# Designing a minibinder against ClpS

The target is the ATP-dependent Clp protease adapter protein ClpS, from Planctomycetota.

Target sequence: MLESDAWADEFTQRTSDRTATLDRAEPSPRKQPRYHVVLWDDDEHTFDYVIRMMRSLFGYSDERANQLADDVDRAGRAVCLTTSREHAELKRDQIHAFGRDTLVTSCLGSMSSTIEPSE

Starting binder sequence: DLSVEELFKKLREKYKIPNDGGSVEILYYDLKENFGEEYAKDFFLILIEAPPEEALKVAKKVLKKNEEILFPESVKLIKYIIKKLEEEIKKSQ

Structure prediction before any mutation:
């Protein structure tokens, strides 16, 4: 009749507990602002470096990573991602931590990134 | 306790979400900043671990309740997951 459902009962209890958390939550009274993660061009990083970084940090396809690298080169800056504040800050910090371009002997560090409110 | 990166990986694998650099992470942080980390983690874990019928019920409730405050990318991903869950349930019948 009731065979060992101990793991199923534990799973159901954890799901019920999580659902209760979701039901109790109230939305923020204000819609959260969005932020652009901006990548700034420089002369110390290769086109390929930007492609590798976009793929590694953002998971972009080769096509999208190439388009972003081109946008940075042509416009001097590009928006990599538009998202919530904490997420944008994390991505900026990851760009700042990505490291030097080893193919450029003068390069001493990462590319520059900033976040800015989306309007 | 799964790391946030492992949550993203498991969700992408379960629903065959393309790793196009944004949608899963955008949804997580959208939920976290609106409702806190416990909420975001609990929603993701339900989607990953719960039976399809329960995951569908929860996904629809979260979407209906929050559609007007979540980012368009977040809404789109939840709708995609709902579609995948509906397909899975139909196949099991």
């Amino acid at each position: 009749m009731l065979e060992s459902d101990a793991w199923a009962d534990e799973f159901t209890q954890r799901t019920s507990d999580r659902t209760a958390t979701l039901d109790r939550a109230e939305p923020s009274p204000r819609k959260q602002p969005r932020y652009h993660v901006v990548l700034w061009d420089d002369d110390e990083h290769t086109f390929d470096y930007v492609i590798r970084m976009m793929r590694s940090l953002f998971g972009y396809s080769d096509e999208r990573a190439n388009q972003l690298a081109d946008d940075v080169d042509r416009a001097g800056r590009a928006v990599c991602l538009t998202t919530s504040r904490e997420h944008a800050e994390l991505k900026r910090d990851q760009i700042h931590a990505f490291g030097r371009d080893t193919l450029v002997t003068s390069c001493l560090g990462s590319m520059s990134s900033t976040i800015e409110p989306s309007e | 306790d799964l790391s946030v990166e492992e949550l993203f990986k498991k969700l992408r694998e379960k629903y065959k979400i393309p790793n196009d650099g944004g949608s899963v992470e955008i949804l997580y942080y959208d939920l976290k900043e609106n409702f806190g980390e416990e909420y975001a983690k609990d929603f993701f874990l339900i989607l990953i671990e719960a039976p399809p019928e329960e995951a569908l019920k929860v996904a629809k409730k979260v979407l209906k309740k929050n559609e007007e405050i979540l980012f368009p990318e977040s809404v789109k991903l939840i709708k995609y997951i709902i579609k995948k869950l509906e397909e899975e349930i139909k196949k099991s019948q």

All structures and outcomes here come from computation, not experiment.

## Y29L

Q: Binder Tyr29, in helix 2, packs against the target's Glu86, His87 and Leu90. Is Y29L a substitution we would regret ordering?

A: Probably; predicted binding gets far worse. Leucine keeps Glu86 and His87 but loses Leu90, the binder shifts, and its Lys32 loses a salt bridge to Glu86. The aromatic ring's reach likely helps hold the binder in position.

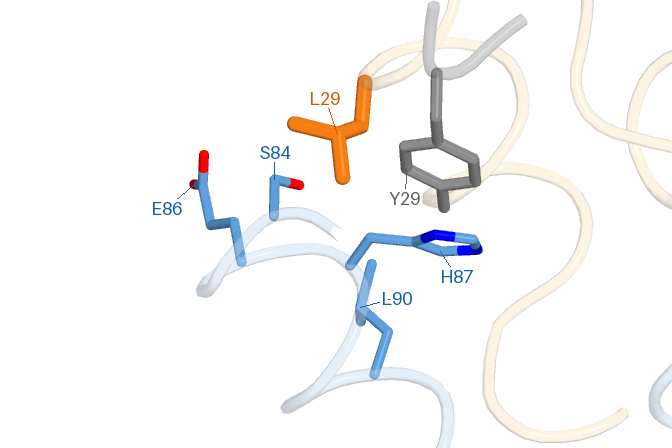
Y29L beside target Glu86, His87 and Leu90, with the old side chain gray, the new one orange and target residues blue. Dashes in these pictures mark polar contacts in a single prediction; the text counts only contacts that most of the models share.

## D20N

Q: Binder Asp20, in a loop, only grazes the target's Phe58, Gly59, Tyr60 and Arg64. Is predicted binding weaker or stronger with D20N?

A: Neither, to any clear degree. Asparagine still just brushes Gly59 and Tyr60. With so little contact, the charge on this short side chain apparently contributes little.

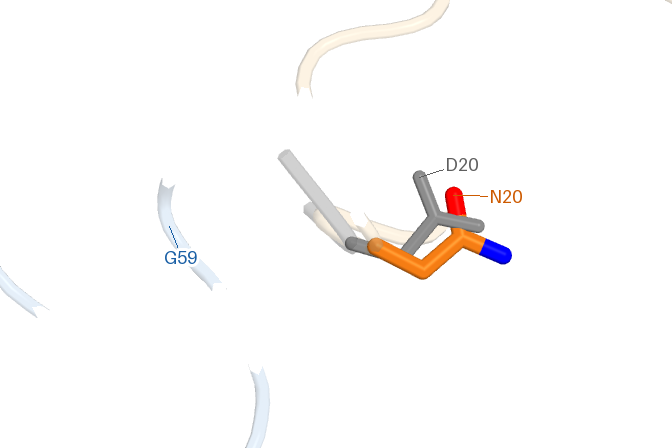
D20N and target Gly59.

## E25P

Q: Binder Glu25, in helix 2, makes marginal contact with target His87. In the computational model, does E25P tighten or loosen the complex?

A: Neither; the modelled complex holds about as well. Proline also just skims His87. Elsewhere, binder Asp20 gains a backbone hydrogen bond to target Arg64, while binder Glu49 and Pro51 slip off target Phe11, changes that may cancel.

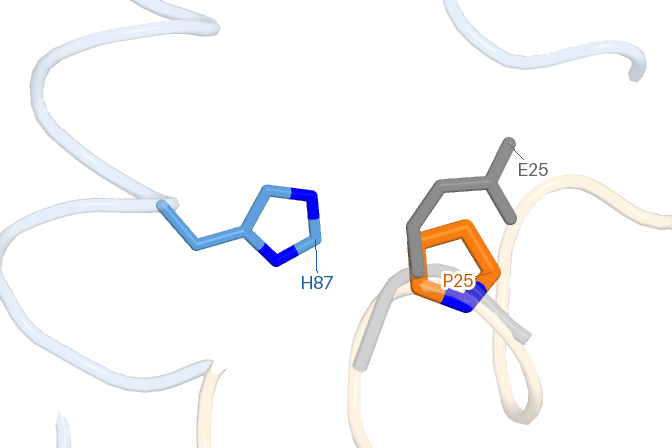
E25P and target His87.

## D42N

Q: Binder Asp42, in helix 3, packs against target Arg18 and Thr21, with a salt bridge to the former and a hydrogen bond to the latter. How does predicted affinity change with D42N?

A: It falls. Asparagine packs against and hydrogen-bonds to Arg18, but gives up the salt bridge and all contact with Thr21. Either loss could contribute.

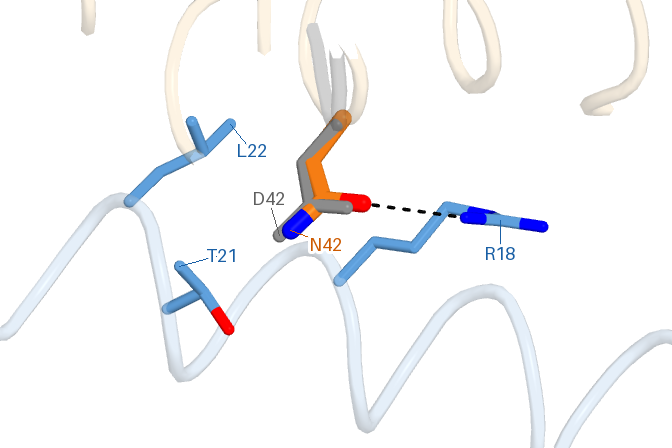
D42N with target Arg18, Thr21 and Leu22.

## D42H

Q: Binder Asp42 again starts out engaging target Arg18 and Thr21. If the D42H variant were made, would it lose grip?

A: No, its predicted grip stays about the same. Histidine lacks the salt bridge too, yet packs against both residues and keeps the Thr21 hydrogen bond. Set beside asparagine, this suggests that the charge is dispensable if those other contacts survive.

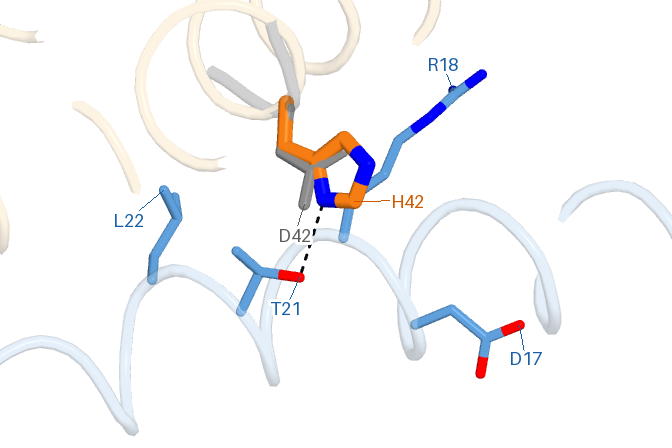
D42H with target Arg18 and Thr21.

## Y29S

Q: Binder Tyr29 lies across target Glu86, His87 and Leu90. Does Y29S sacrifice predicted binding strength?

A: Yes, a great deal, and the binder can no longer be placed reliably, so its new contacts are unknown. Both leucine and serine fare badly, which points to a need for a large, probably aromatic, side chain.

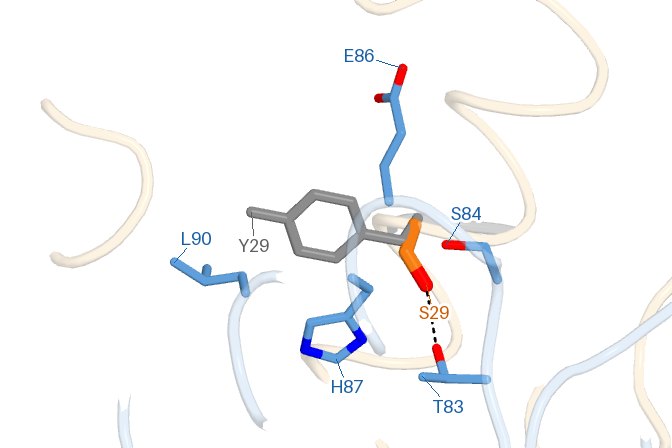
Y29S with target Glu86, His87 and Leu90.

## Y39Q

Q: Binder Tyr39, in helix 3, rests on target Leu22 and Ala25. Would we regret ordering Y39Q?

A: Not really; predicted binding is about unchanged. Glutamine only grazes target Arg18, Thr21 and Leu22, and binder Asp42 loses its hydrogen bond to Thr21. This tyrosine seems to matter less than Tyr29, perhaps because binder Phe43 and Ile46 also cover Leu22.

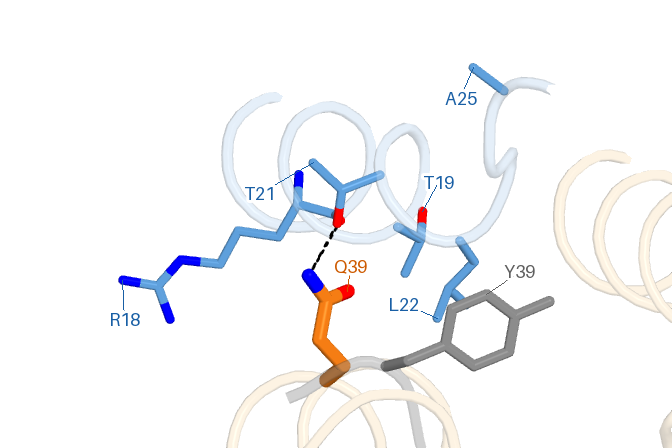
Y39Q with target Leu22 and Ala25.

## F35V

Q: Binder Phe35, in helix 2, packs against Glu26 and Pro27 in a target loop. Weaker or stronger in the model: the binder with F35V?

A: Neither, really. Valine retains Pro27 alone. Binder Asp42 loses target Thr21, but binder Glu49 gains a salt bridge to target Arg14 and binder Lys65 reaches Pro27. A smaller hydrophobic residue seems sufficient, possibly helped by these adjustments.

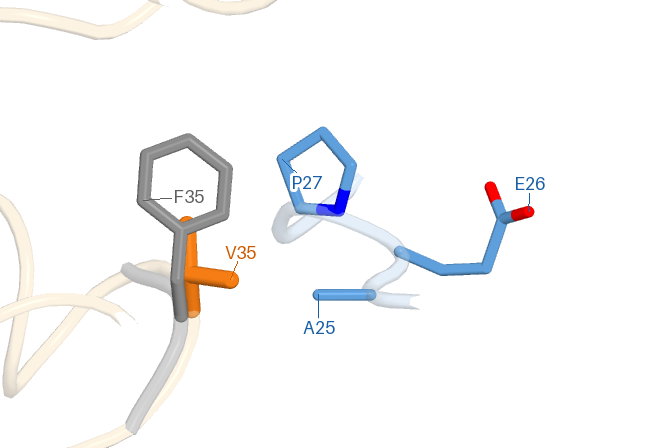
F35V with target Glu26 and Pro27.

## I26G

Q: Binder Ile26, in helix 2, packs against Leu81 on a target strand. Does I26G tighten or loosen the modelled complex?

A: It loosens it. Glycine scarcely meets target Thr83 and His87, and new polar contacts from binder Glu25 to target His87 and Lys91 do not make up the difference. Likely causes are the lost hydrophobic bulk and glycine's tendency to destabilize helices.

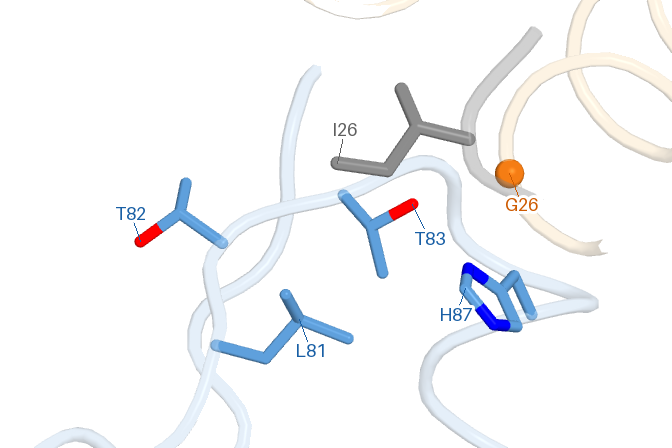
I26G with target Leu81, Thr83 and His87.

## E33I

Q: Binder Glu33, in helix 2, packs against target Ser84 and Glu86, hydrogen-bonds to Ser84 and the backbone of Arg85 and Glu86, and sits near Glu86's like charge. What happens to predicted affinity with E33I?

A: It holds roughly steady. Isoleucine packs against target Gln32 instead. Relief from charge repulsion may offset the lost hydrogen bonds.

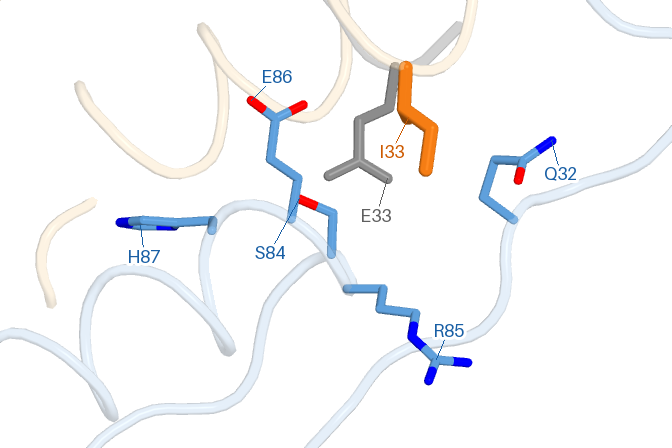
E33I with target Gln32, Ser84, Arg85 and Glu86.

## D20E

Q: Binder Asp20 sits at the fringe of target Phe58, Gly59, Tyr60 and Arg64. Would a D20E variant lose grip?

A: No, its predicted grip tightens. Glutamate packs against Tyr60, although binder Ile26 loses contact with target Leu81. The extra methylene probably supplies reach that aspartate and asparagine lack. D20E is carried forward, replacing the starting design as the running best.

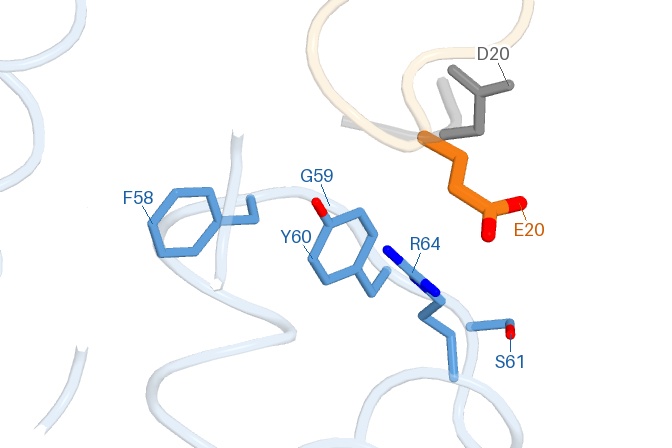
D20E with target Gly59, Tyr60 and Arg64.

## E49V

Q: In the running best, binder Glu49, in helix 3, forms salt bridges with target Arg14 and Arg18. Does E49V sacrifice predicted strength?

A: No, it is largely preserved. Valine packs against target Trp7, Ala8 and Phe11, so hydrophobic contact plausibly stands in for the charge pairing. With no clear gain, Glu49 stays.

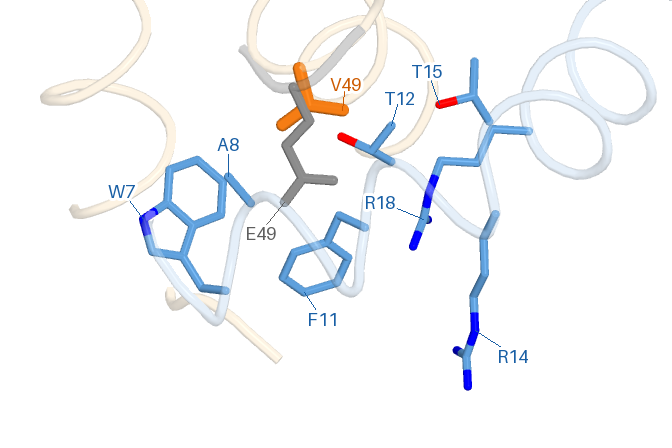
E49V with target Trp7, Ala8, Phe11, Arg14 and Arg18.

## E33K

Q: Binder Glu33 now packs against target Gln32 and hydrogen-bonds to the backbone of target Arg85. Is E33K an order we would regret?

A: Probably; predicted binding is much worse, and no dependable binding position emerges. Since isoleucine was tolerated earlier, losing the acid is unlikely to be the whole cause. A positive charge may be unwelcome near Arg85 and the backbone amides there, though no contacts can confirm this.

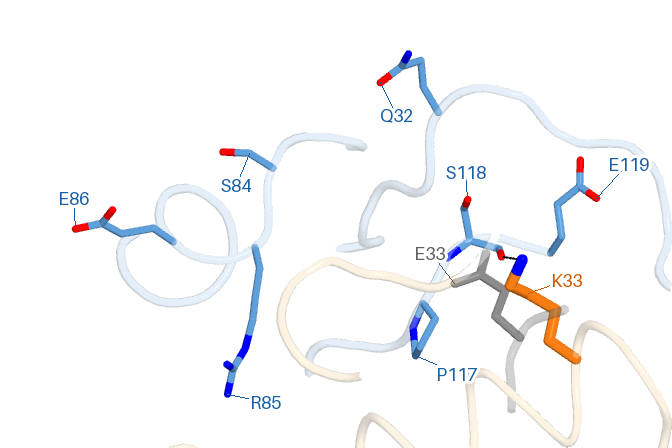
E33K with target Gln32, Arg85 and Glu86.

## E25Y

Q: Binder Glu25 packs against target His87 in the running best. Is the E25Y binder predicted to be weaker or stronger?

A: Far weaker. Tyrosine keeps His87 and adds target Leu90, so the contacts do not explain the drop. Proline was tolerated earlier, which suggests trouble with the bulky ring, perhaps crowding on the patch that binder Tyr29 uses.

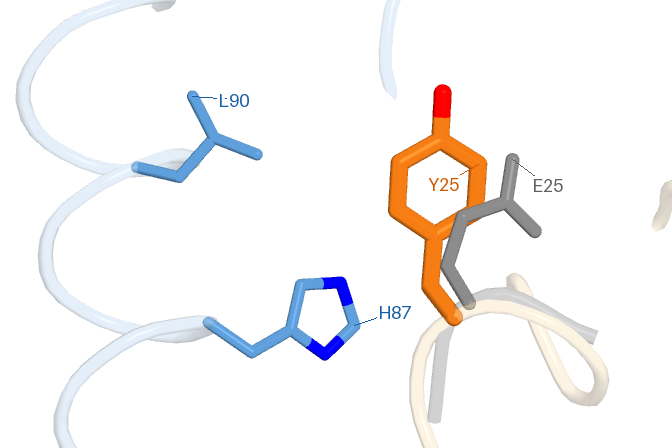
E25Y with target His87 and Leu90.

## G21F

Q: Binder Gly21, in a loop, makes a backbone-to-backbone hydrogen bond with target Phe58. In the model, does G21F tighten or loosen the complex?

A: It loosens it. Phenylalanine only brushes target Arg64, the backbone bond disappears, and binder Glu20 comes off target Tyr60. Glycine's small size and flexibility probably let this loop approach closely.

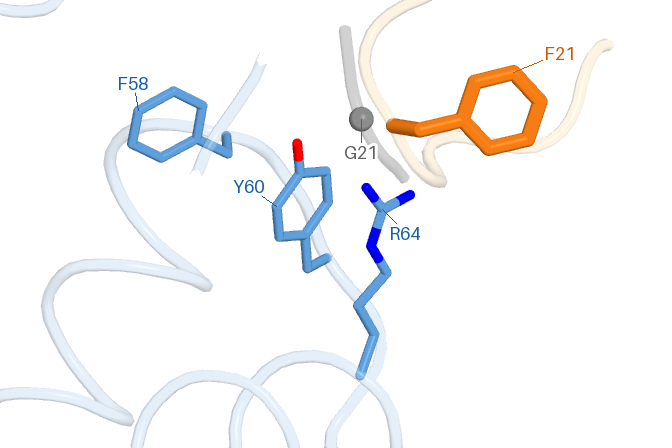
G21F with target Phe58, Tyr60 and Arg64.

## E20Y

Q: Binder Glu20 lies against target Tyr60. How does predicted affinity respond to E20Y?

A: It falls sharply. Tyrosine makes only glancing contact with target Gly59 and Tyr60. Size alone is evidently not enough: a slender, flexible chain seems to settle where a rigid ring cannot, though the contacts hardly explain so large a loss.

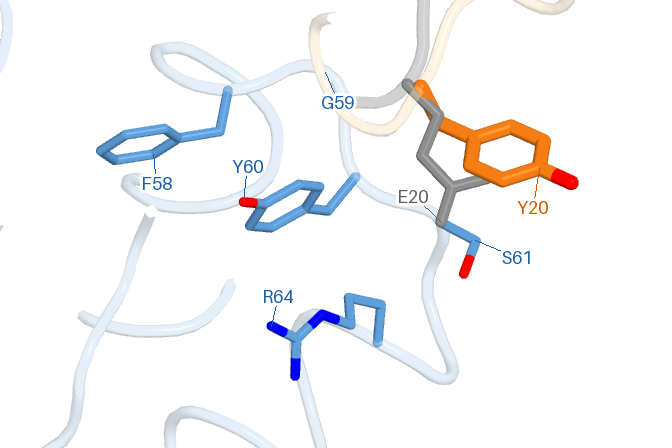
E20Y with target Gly59 and Tyr60.

## G22V

Q: Binder Gly22, in the same loop, makes faint contact with target Phe58 and His87. Would a G22V variant lose grip?

A: No, its grip is expected to tighten. Valine packs against target Phe58 and Leu81, likely filling hydrophobic space that glycine leaves empty. Binder Glu25 also gains a hydrogen bond to His87 and a salt bridge to target Lys91. G22V joins D20E in the running best.

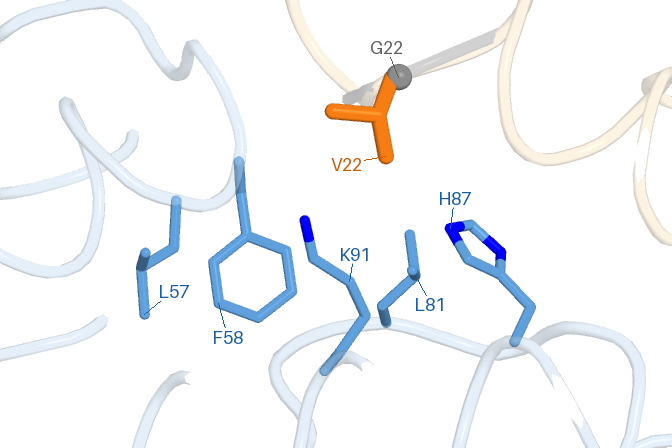
G22V with target Phe58, Leu81, His87 and Lys91.

## K32L

Q: Binder Lys32, in helix 2, packs against target Glu86 and forms a salt bridge with it. Does K32L sacrifice predicted strength?

A: No, it stays about level, even though leucine hardly reaches Glu86. The salt bridge seems to add little, as is common when water competes for the charges. Lys32 is retained.

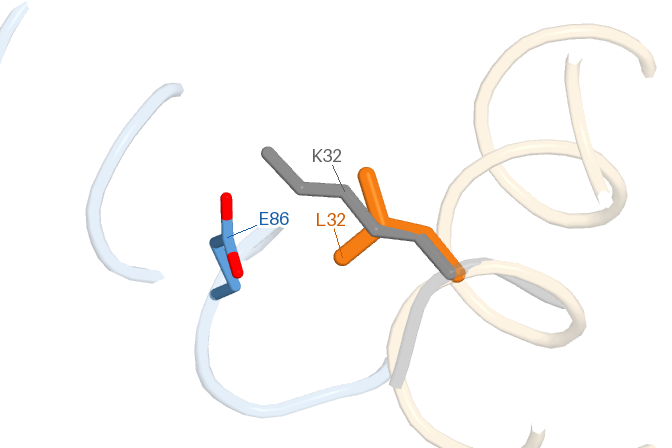
K32L and target Glu86.

## The final design: D20E/G22V

The best design overall carries D20E/G22V. It is predicted to bind far better than the start, with a confidently modelled interface.

Final sequence: DLSVEELFKKLREKYKIPNEGVSVEILYYDLKENFGEEYAKDFFLILIEAPPEEALKVAKKVLKKNEEILFPESVKLIKYIIKKLEEEIKKSQ

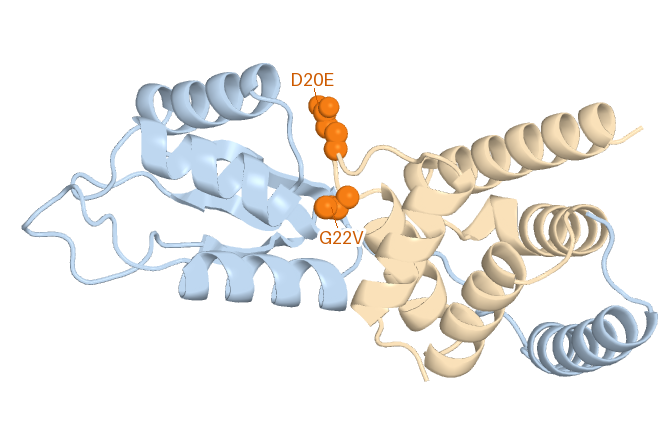
The final complex, with the target pale blue, the binder pale orange and the side chains that differ from the start as orange spheres.

## What this target wants

The predictions favor a large aromatic residue at binder position 29, spanning target Glu86, His87 and Leu90, and hydrophobic bulk at nearby position 26. In the preceding loop, they favor glutamate at 20 to reach target Tyr60, glycine at 21 for the backbone bond to target Phe58, and valine at 22 against target Phe58 and Leu81.

Binder helix 3 lies along the target helix bearing Phe11, Arg18, Thr21 and Leu22. Here the predictions favor a residue at 42 that engages both Arg18 and Thr21, as aspartate and histidine do. Binder Phe43, Leu45 and Ile46 pack along the same helix, but their importance is untested.

Binder positions 32, 35, 39 and 49 each tolerate the replacement tried, and individual salt bridges appear expendable. The predictions argue against shrinking Tyr29, glycine at 26, asparagine at 42, lysine at 33, and bulky aromatic rings at 20, 21 or 25.